A phenylalanine on a short helix is the landmark of this site, with an arginine on one side and an asparagine on the other. It belongs to a GldM (gliding motility-associated protein) C-terminal domain-containing protein from a Flavobacteriales bacterium, and the binder is a nanobody. Every structure and outcome here is computed, and nothing has been measured.

Target sequence: MPRSLLLALALPCASFALAQVSECPTYHRFNCERSGDARFSVNGQSRSAMVKIGEETELNIIVYRGQDYRISVCYDEKILGEGLAIRLVEKIRTNKPGGAKGDMIETEKVLWDNTEHDMVPSIEFSCTATKRIAVEVNAPGAAERKGKKAEIDIGCVGILIEHMPSPGIGF

Starting nanobody: QVQLVESGGGLVQPGGRLRLSCAASGFVDKIRIMQWYRQSPGTERELVAAIYLKTDETDYGDSVKGRFTISRDNAKTTVYLEMNSLKPEDTATYYCSAIAKNVKYWGRGTQVTVSS

Here is the predicted structure of the unmutated complex.
Amino acid sequence: MPRSLLLALALPCASFALAQVSECPTYHRFNCERSGDARFSVNGQSRSAMVKIGEETELNIIVYRGQDYRISVCYDEKILGEGLAIRLVEKIRTNKPGGAKGDMIETEKVLWDNTEHDMVPSIEFSCTATKRIAVEVNAPGAAERKGKKAEIDIGCVGILIEHMPSPGIGF
Amino acid sequence: QVQLVESGGGLVQPGGRLRLSCAASGFVDKIRIMQWYRQSPGTERELVAAIYLKTDETDYGDSVKGRFTISRDNAKTTVYLEMNSLKPEDTATYYCSAIAKNVKYWGRGTQVTVSS
Repeated sequence: MPRSLLLALALPCASFALAQVSECPTYHRFNCERSGDARFSVNGQSRSAMVKIGEETELNIIVYRGQDYRISVCYDEKILGEGLAIRLVEKIRTNKPGGAKGDMIETEKVLWDNTEHDMVPSIEFSCTATKRIAVEVNAPGAAERKGKKAEIDIGCVGILIEHMPSPGIGF
Repeated sequence: QVQLVESGGGLVQPGGRLRLSCAASGFVDKIRIMQWYRQSPGTERELVAAIYLKTDETDYGDSVKGRFTISRDNAKTTVYLEMNSLKPEDTATYYCSAIAKNVKYWGRGTQVTVSS
């Protein structure tokens, strides 16, 4: 039916949304700016995710003592809004005080929060102790600008992790 | 704002070659990454190649590695896609894309058809 073809071409906004969704699995590979420092290489824990505005998206990674890391987040502001909120947290499980045997409580230690650093999209740090951390991302949303789009604004986020051995140091 | 204009598409025989160009204008100083994508009817848009303008590092989609080369001019305003050993499955609309200040911009595309 030749006339069915016309519906596929109708909406520019739909085109942008479809293109974002279709590229999400590899978004970080091709859309994130690398550090330009040749000592860094891409860490295999780098990931892309589909992000819904108003929901927290989380990537858990292991960082190793003796490595320097750069973690950066990339996305299209036309889709997800300006100023993606990013936190690095360490999640700690302990026994629940006064709880039944085996009851656990999870607490968070915030290691870095970009809302305190001018909303920068990246951080570099030296890892002094091997640990599991979570990269937590929250999109403010273009829909918030007018508030009325009840429909889901969904877009791709790339979380690029780069690493290098920490310099041996001083002199 | 960034504007992107592709050119160089056309009809070519299998095994042939083409060179696509993408001219950027507007906030060109802010462009960090330039890319080529392609899309055939009924399929999802696919990344073909990317170039990181600060370092000249390049990356390629698996289906075109070894056959296609992305490059740029010295002024960093034009990006090229040299396509060699073209196959019928390379038939698609090719789109230029650029990332500037966390915004992704697209050109209107140029058609490449590989056919006997």

Numbering runs sequentially along each chain, without an antibody scheme. At the start, the binder's L47, A50 and D59 surround that phenylalanine, the target's F30. CDR1 and CDR2 meet the target's R29 to R34, while CDR3 reaches its E23, N31 and D76 to K78. Each step mutates the incumbent, the best design so far, and is compared with it.

What follows from K to V at position 101, in CDR3? The design comes out behind in the prediction. The binder's lysine only grazes the target's E77, yet with valine no reliable complex is modelled. So faint a contact does not explain the loss.

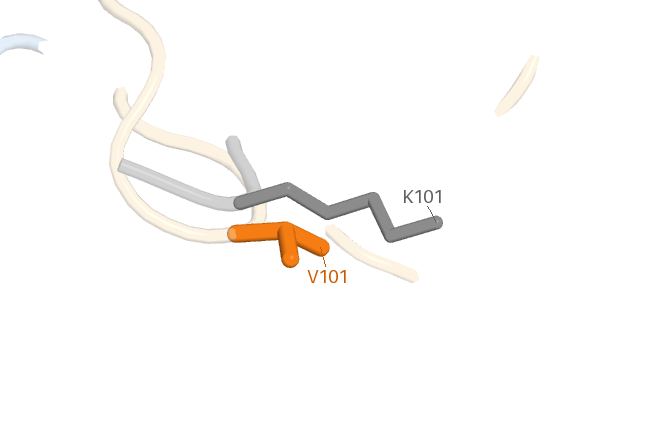
K to V at position 101, with no target residue near enough to draw; close-ups show old side chains in gray, new ones in orange and target residues in blue. The close-ups each come from a single predicted structure, whose polar contacts are dashed; the description keeps to bonds found in a majority of the models.

How do R to T at position 32, A to G at 50 and I to Y at 99 fare together? They are predicted to be harmful. The original residues form a salt bridge with the target's E33 and touch its F30 and N31, respectively. The variant has no dependable placement, and no single mutation can be blamed.

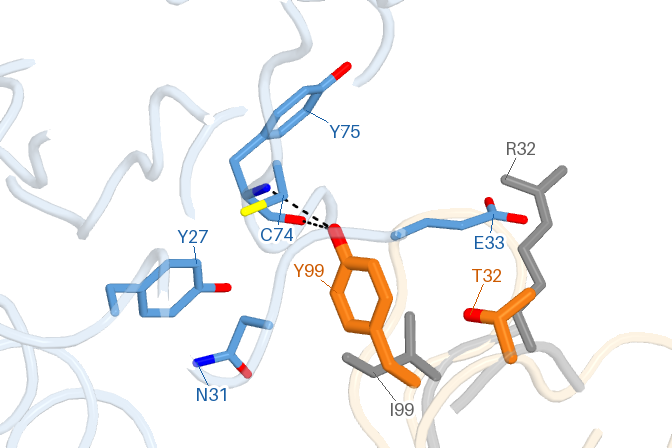
I to Y at position 99 and R to T at 32, with the target's N31, E33, C74 and Y75.

What does Y to Q at position 52, in CDR2, do? The design is predicted to bind far more tightly and becomes the incumbent. Tyrosine hydrogen-bonds to the backbone of the target's R29 and leans on R34. Glutamine instead bonds to the backbone of C32 and R34 while lying against E33 and R34. Its flexible amide, both donor and acceptor, probably suits this loop's backbone better than a rigid ring does.

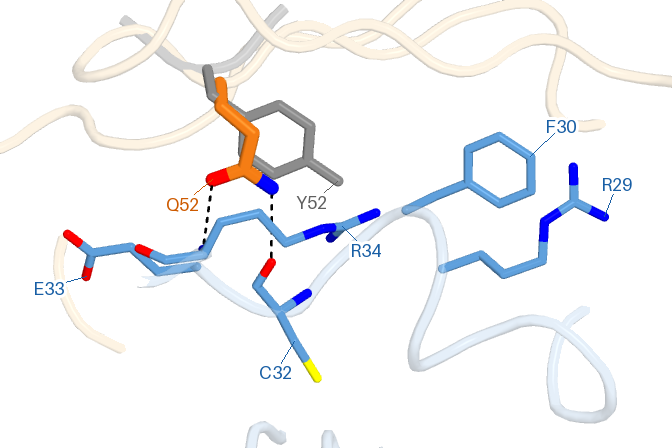
Y to Q at position 52, with the target's R29, C32, E33 and R34.

Do R to K at position 32 and D to Y at 59 make a difference? The pair is predicted to be harmless but no help, so the incumbent stays. Lysine keeps the salt bridge to the target's E33. Tyrosine gives up aspartate's bridge to the target's R29 but rests against R29 and F30, while the binder's A50 loses touch with F30. Added surface contact may offset the lost charge pairing.

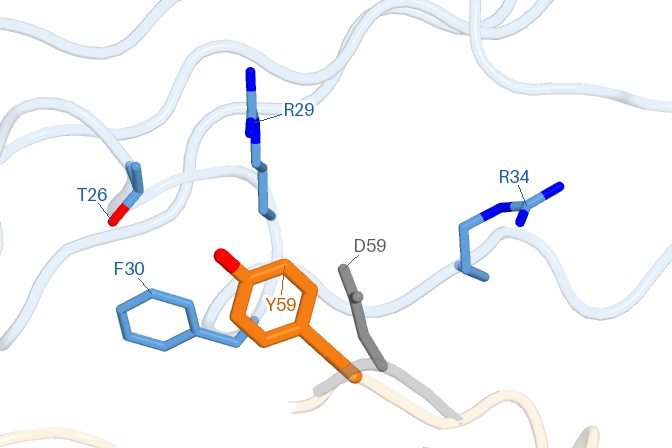
D to Y at position 59, with the target's T26, R29, F30 and R34.

What about R to K at position 32 with I to D at 33 and A to R at 50? The design falls far behind in the prediction, with no trustworthy docking. Lysine has already preserved the bridge to the target's E33, so suspicion falls on the other mutations. These put charges where nonpolar side chains meet the target's F30, N31 and C32, and burying charge is usually costly.

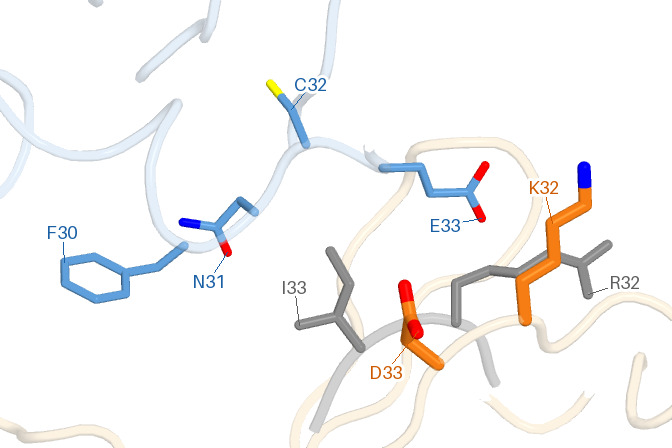
I to D at position 33 and R to K at 32, with the target's F30 through E33.

And I to Y at position 33, in CDR1, alone? Much weaker binding is predicted. Isoleucine nestles against the target's N31 and C32, whereas tyrosine yields no convincing complex. The space is probably too tight for a ring.

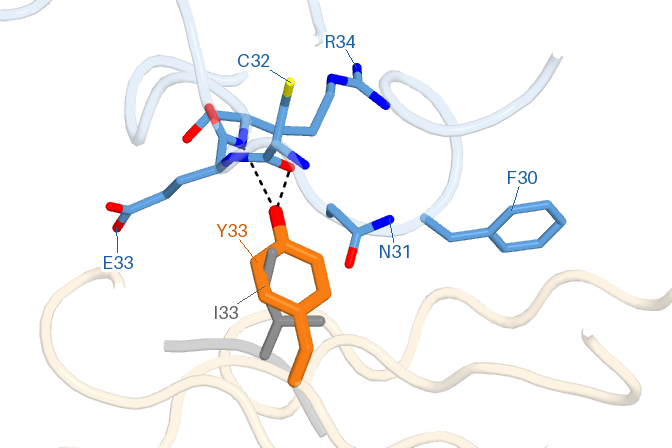
I to Y at position 33, with the target's F30 through R34.

Where do T to S at position 55 and N to F at 102 lead? The prediction is essentially level, and neither is kept. Serine loses threonine's faint touch on the target's G36. In CDR3, phenylalanine retains asparagine's backbone-to-backbone hydrogen bond with the target's E77 and spreads over C74, Y75 and P121, while the binder's V103 shifts from the target's K78 to E77. A large side chain evidently fits, though the pair gains nothing.

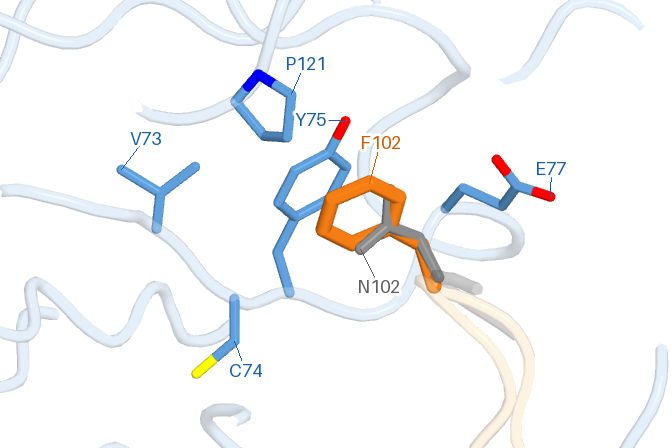
N to F at position 102, with the target's C74, Y75, E77 and P121.

Does K to R at position 30, in CDR1, matter? It is predicted to be harmless, without displacing the incumbent. Neither side chain holds a lasting contact with the target, and the charge is unchanged. Elsewhere the binder's N102 comes to touch the target's Y75, to no clear benefit.

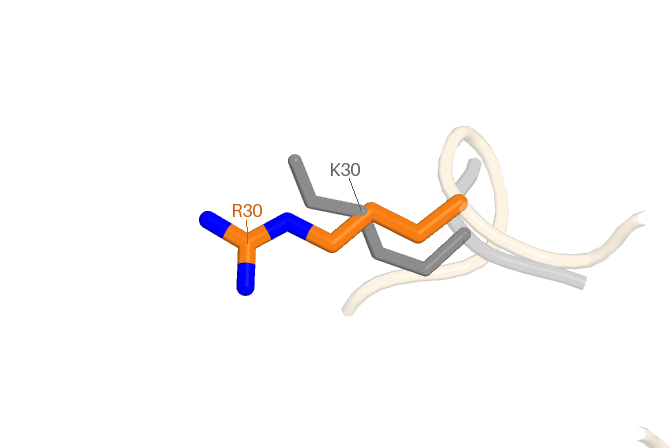
K to R at position 30, with no target residue near enough to draw.

What happens with N to I at position 102? It is expected to hurt badly. Asparagine sits against the target's E77, backbone bonded to backbone, but with isoleucine the model finds no secure arrangement. Since phenylalanine fits, size and greasiness are unlikely causes. Isoleucine branches right beside the backbone, which may disfavor the loop shape that bond needs.

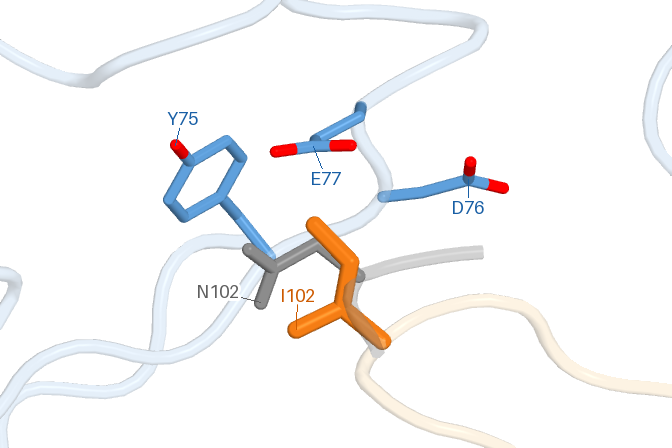
N to I at position 102, with the target's Y75, D76 and E77.

How does E to W at position 57, in CDR2, turn out? The variant is predicted to bind more weakly. Both side chains lie against the target's R34, and the binder's I33 even gains contact with the target's E33. Losing a negative charge beside the arginine may cost more than the ring repays.

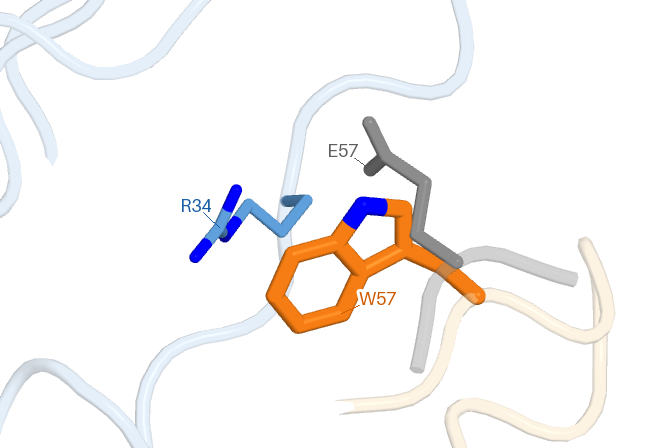
E to W at position 57, with the target's R34.

What comes of D to Y at position 29, Q to R at 52 and E to D at 57? The trio comes out far behind in the prediction. Position 29 stays clear of the target, D57 forms a salt bridge with its R34, and the binder's L47 newly touches its E23. But R52 bonds to the backbone of the target's R29 and C32 instead of C32 and R34, and brings positive charge close to R34. That repulsion is a plausible cause, though it is not isolated.

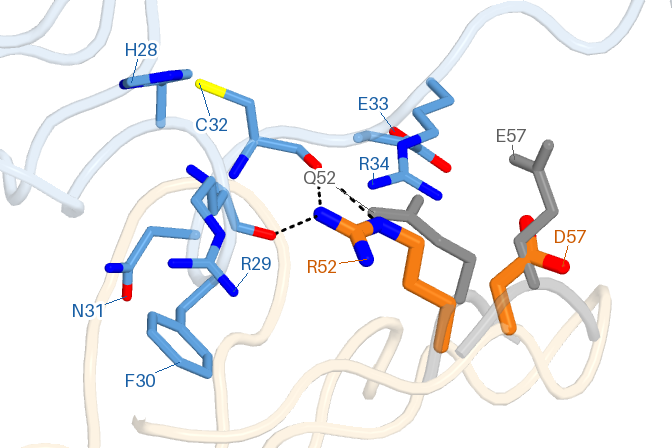
Q to R at position 52 and E to D at 57, with the target's H28 through R34.

How do R to Y at position 32 and Q to D at 35 compare? They are expected to hurt. Tyrosine still touches the target's E33, as the binder's K54 now does, but cannot form a salt bridge. The shorter aspartate hardly reaches the target's F30 and N31, losing glutamine's hydrogen bonds to the F30 backbone and to N31. Either loss could account for the decline.

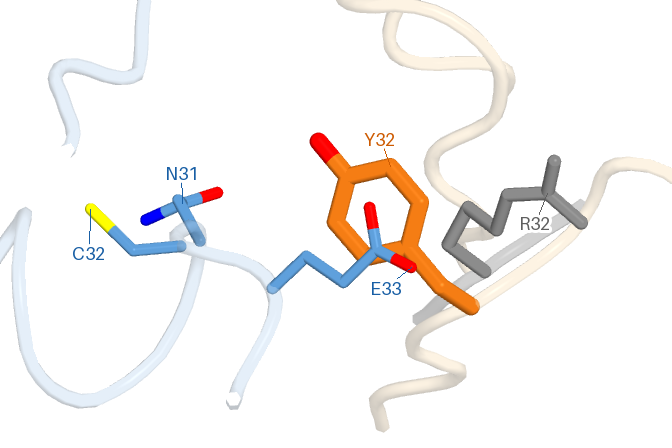
R to Y at position 32, with the target's N31, C32 and E33.

What is the effect of I to L at position 33 with A to L at 50? Predicted binding is far weaker. L33 contacts the target's C32 and E33 rather than N31 and C32. L50 still meets the target's F30, but the binder's D59 loses that ring, and its Q35 loses the hydrogen bond to the target's N31. The leucines seem to disturb a close fit, so nonpolar character alone appears insufficient.

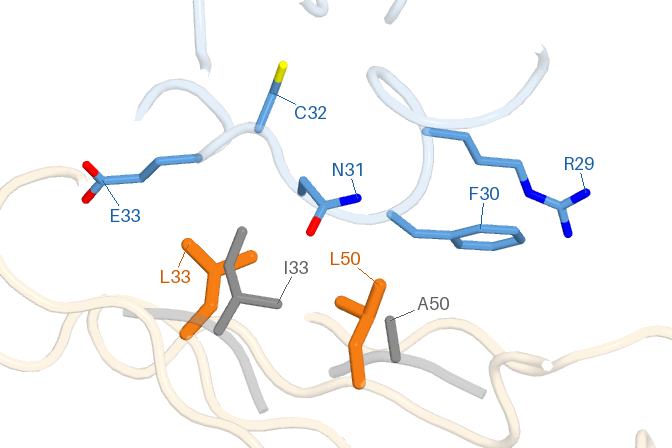
I to L at position 33 and A to L at 50, with the target's R29 through E33.

And R to Y at position 32, Q to S at 52 and D to S at 59? The set is predicted to be very harmful, leaving no credible bound model. It removes the charges that pair with the target's E33 and R29, and serine may be too short to reach the backbone of its C32 and R34. Their shares of the loss cannot be separated.

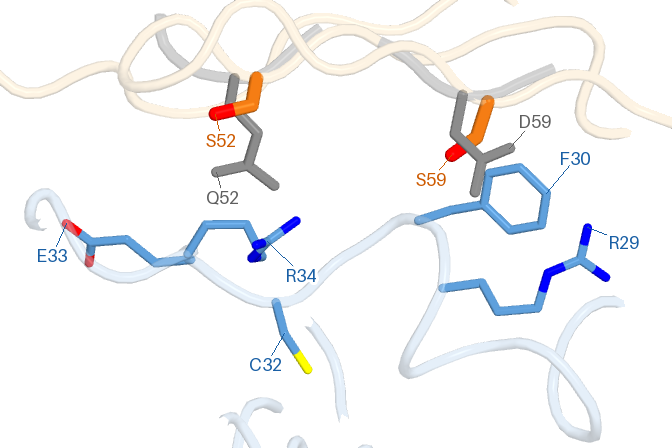
D to S at position 59 and Q to S at 52, with the target's R29, F30, C32, E33 and R34.

What do V to T at position 28, K to R at 30 and N to Q at 102 bring? This design comes out ahead in the prediction and takes over as incumbent. Positions 28 and 30 make no stable contact before or after. Glutamine keeps the backbone bond to the target's E77, lies against Y75 and E77, and adds hydrogen bonds to the backbone of V73 and Y75. Its longer reach, without branching beside the backbone, is a likely explanation, but it is never tested alone.

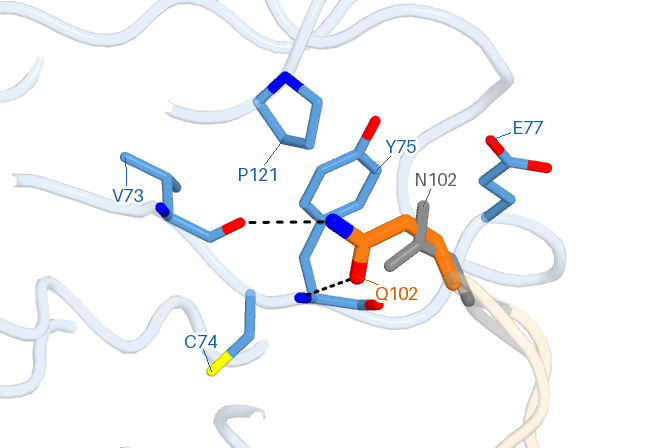
N to Q at position 102, with the target's V73, Y75 and E77.

How do D to S at position 29 and T to P at 58 perform? They are predicted to be helpful, and both are kept. Neither position steadily touches the target, before or after. However, the binder's R30 gains a salt bridge to the target's E33, and its K54 bonds to the backbone of the target's S35. Removing a nearby acid may free R30, and proline may stiffen CDR2, but both are conjectures.

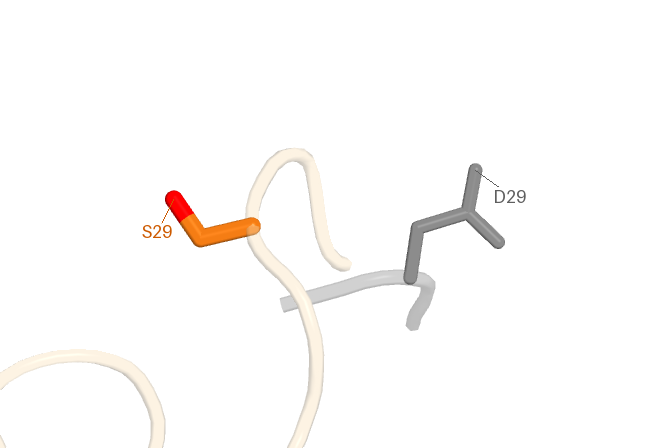
D to S at position 29, with the old binder laid onto the new pose and no target residue near enough to draw.

That incumbent is the best design overall. It carries T28, S29, R30, Q52, P58 and Q102, has a confidently modelled interface, and is predicted to bind far more tightly than the start.

Final nanobody: QVQLVESGGGLVQPGGRLRLSCAASGFTSRIRIMQWYRQSPGTERELVAAIQLKTDEPDYGDSVKGRFTISRDNAKTTVYLEMNSLKPEDTATYYCSAIAKQVKYWGRGTQVTVSS

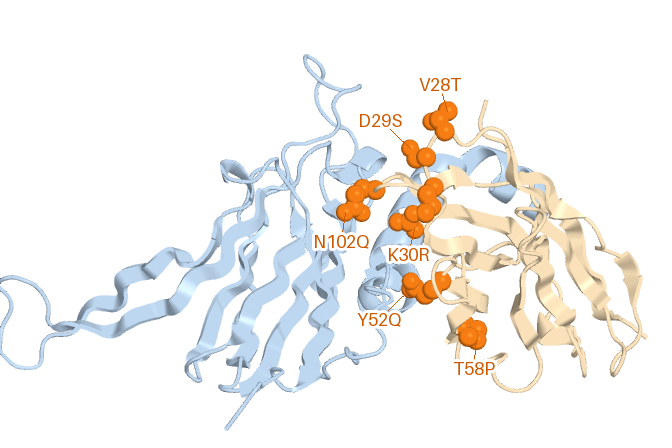
The whole final complex, with the target pale blue, the binder pale orange and side chains that differ from the start as orange spheres.

For this target, the predictions favor amide side chains that reach its backbone: glutamine at binder position 52 most clearly, with Q35 and Q102 in similar roles. They favor a close nonpolar fit around the target's F30 to C32, supplied by the binder's I33, L47, A50 and I99. Opposite charges frame this core. The binder's R30 and a basic residue at 32 face the target's E33, and an acid at 57 appears to suit its R34. The binder's D59 pairs with the target's R29, although tyrosine is tolerated alongside K32. The binder's Y37 and K104, never mutated, hold the target's E23.

The predictions argue against tyrosine at binder position 33, tryptophan at 57, valine at 101 and isoleucine at 102. With less certainty, because these come in combinations, they also disfavor other replacements at 33 and 50, losing the charge at 32, aspartate at 35, and arginine or serine at 52.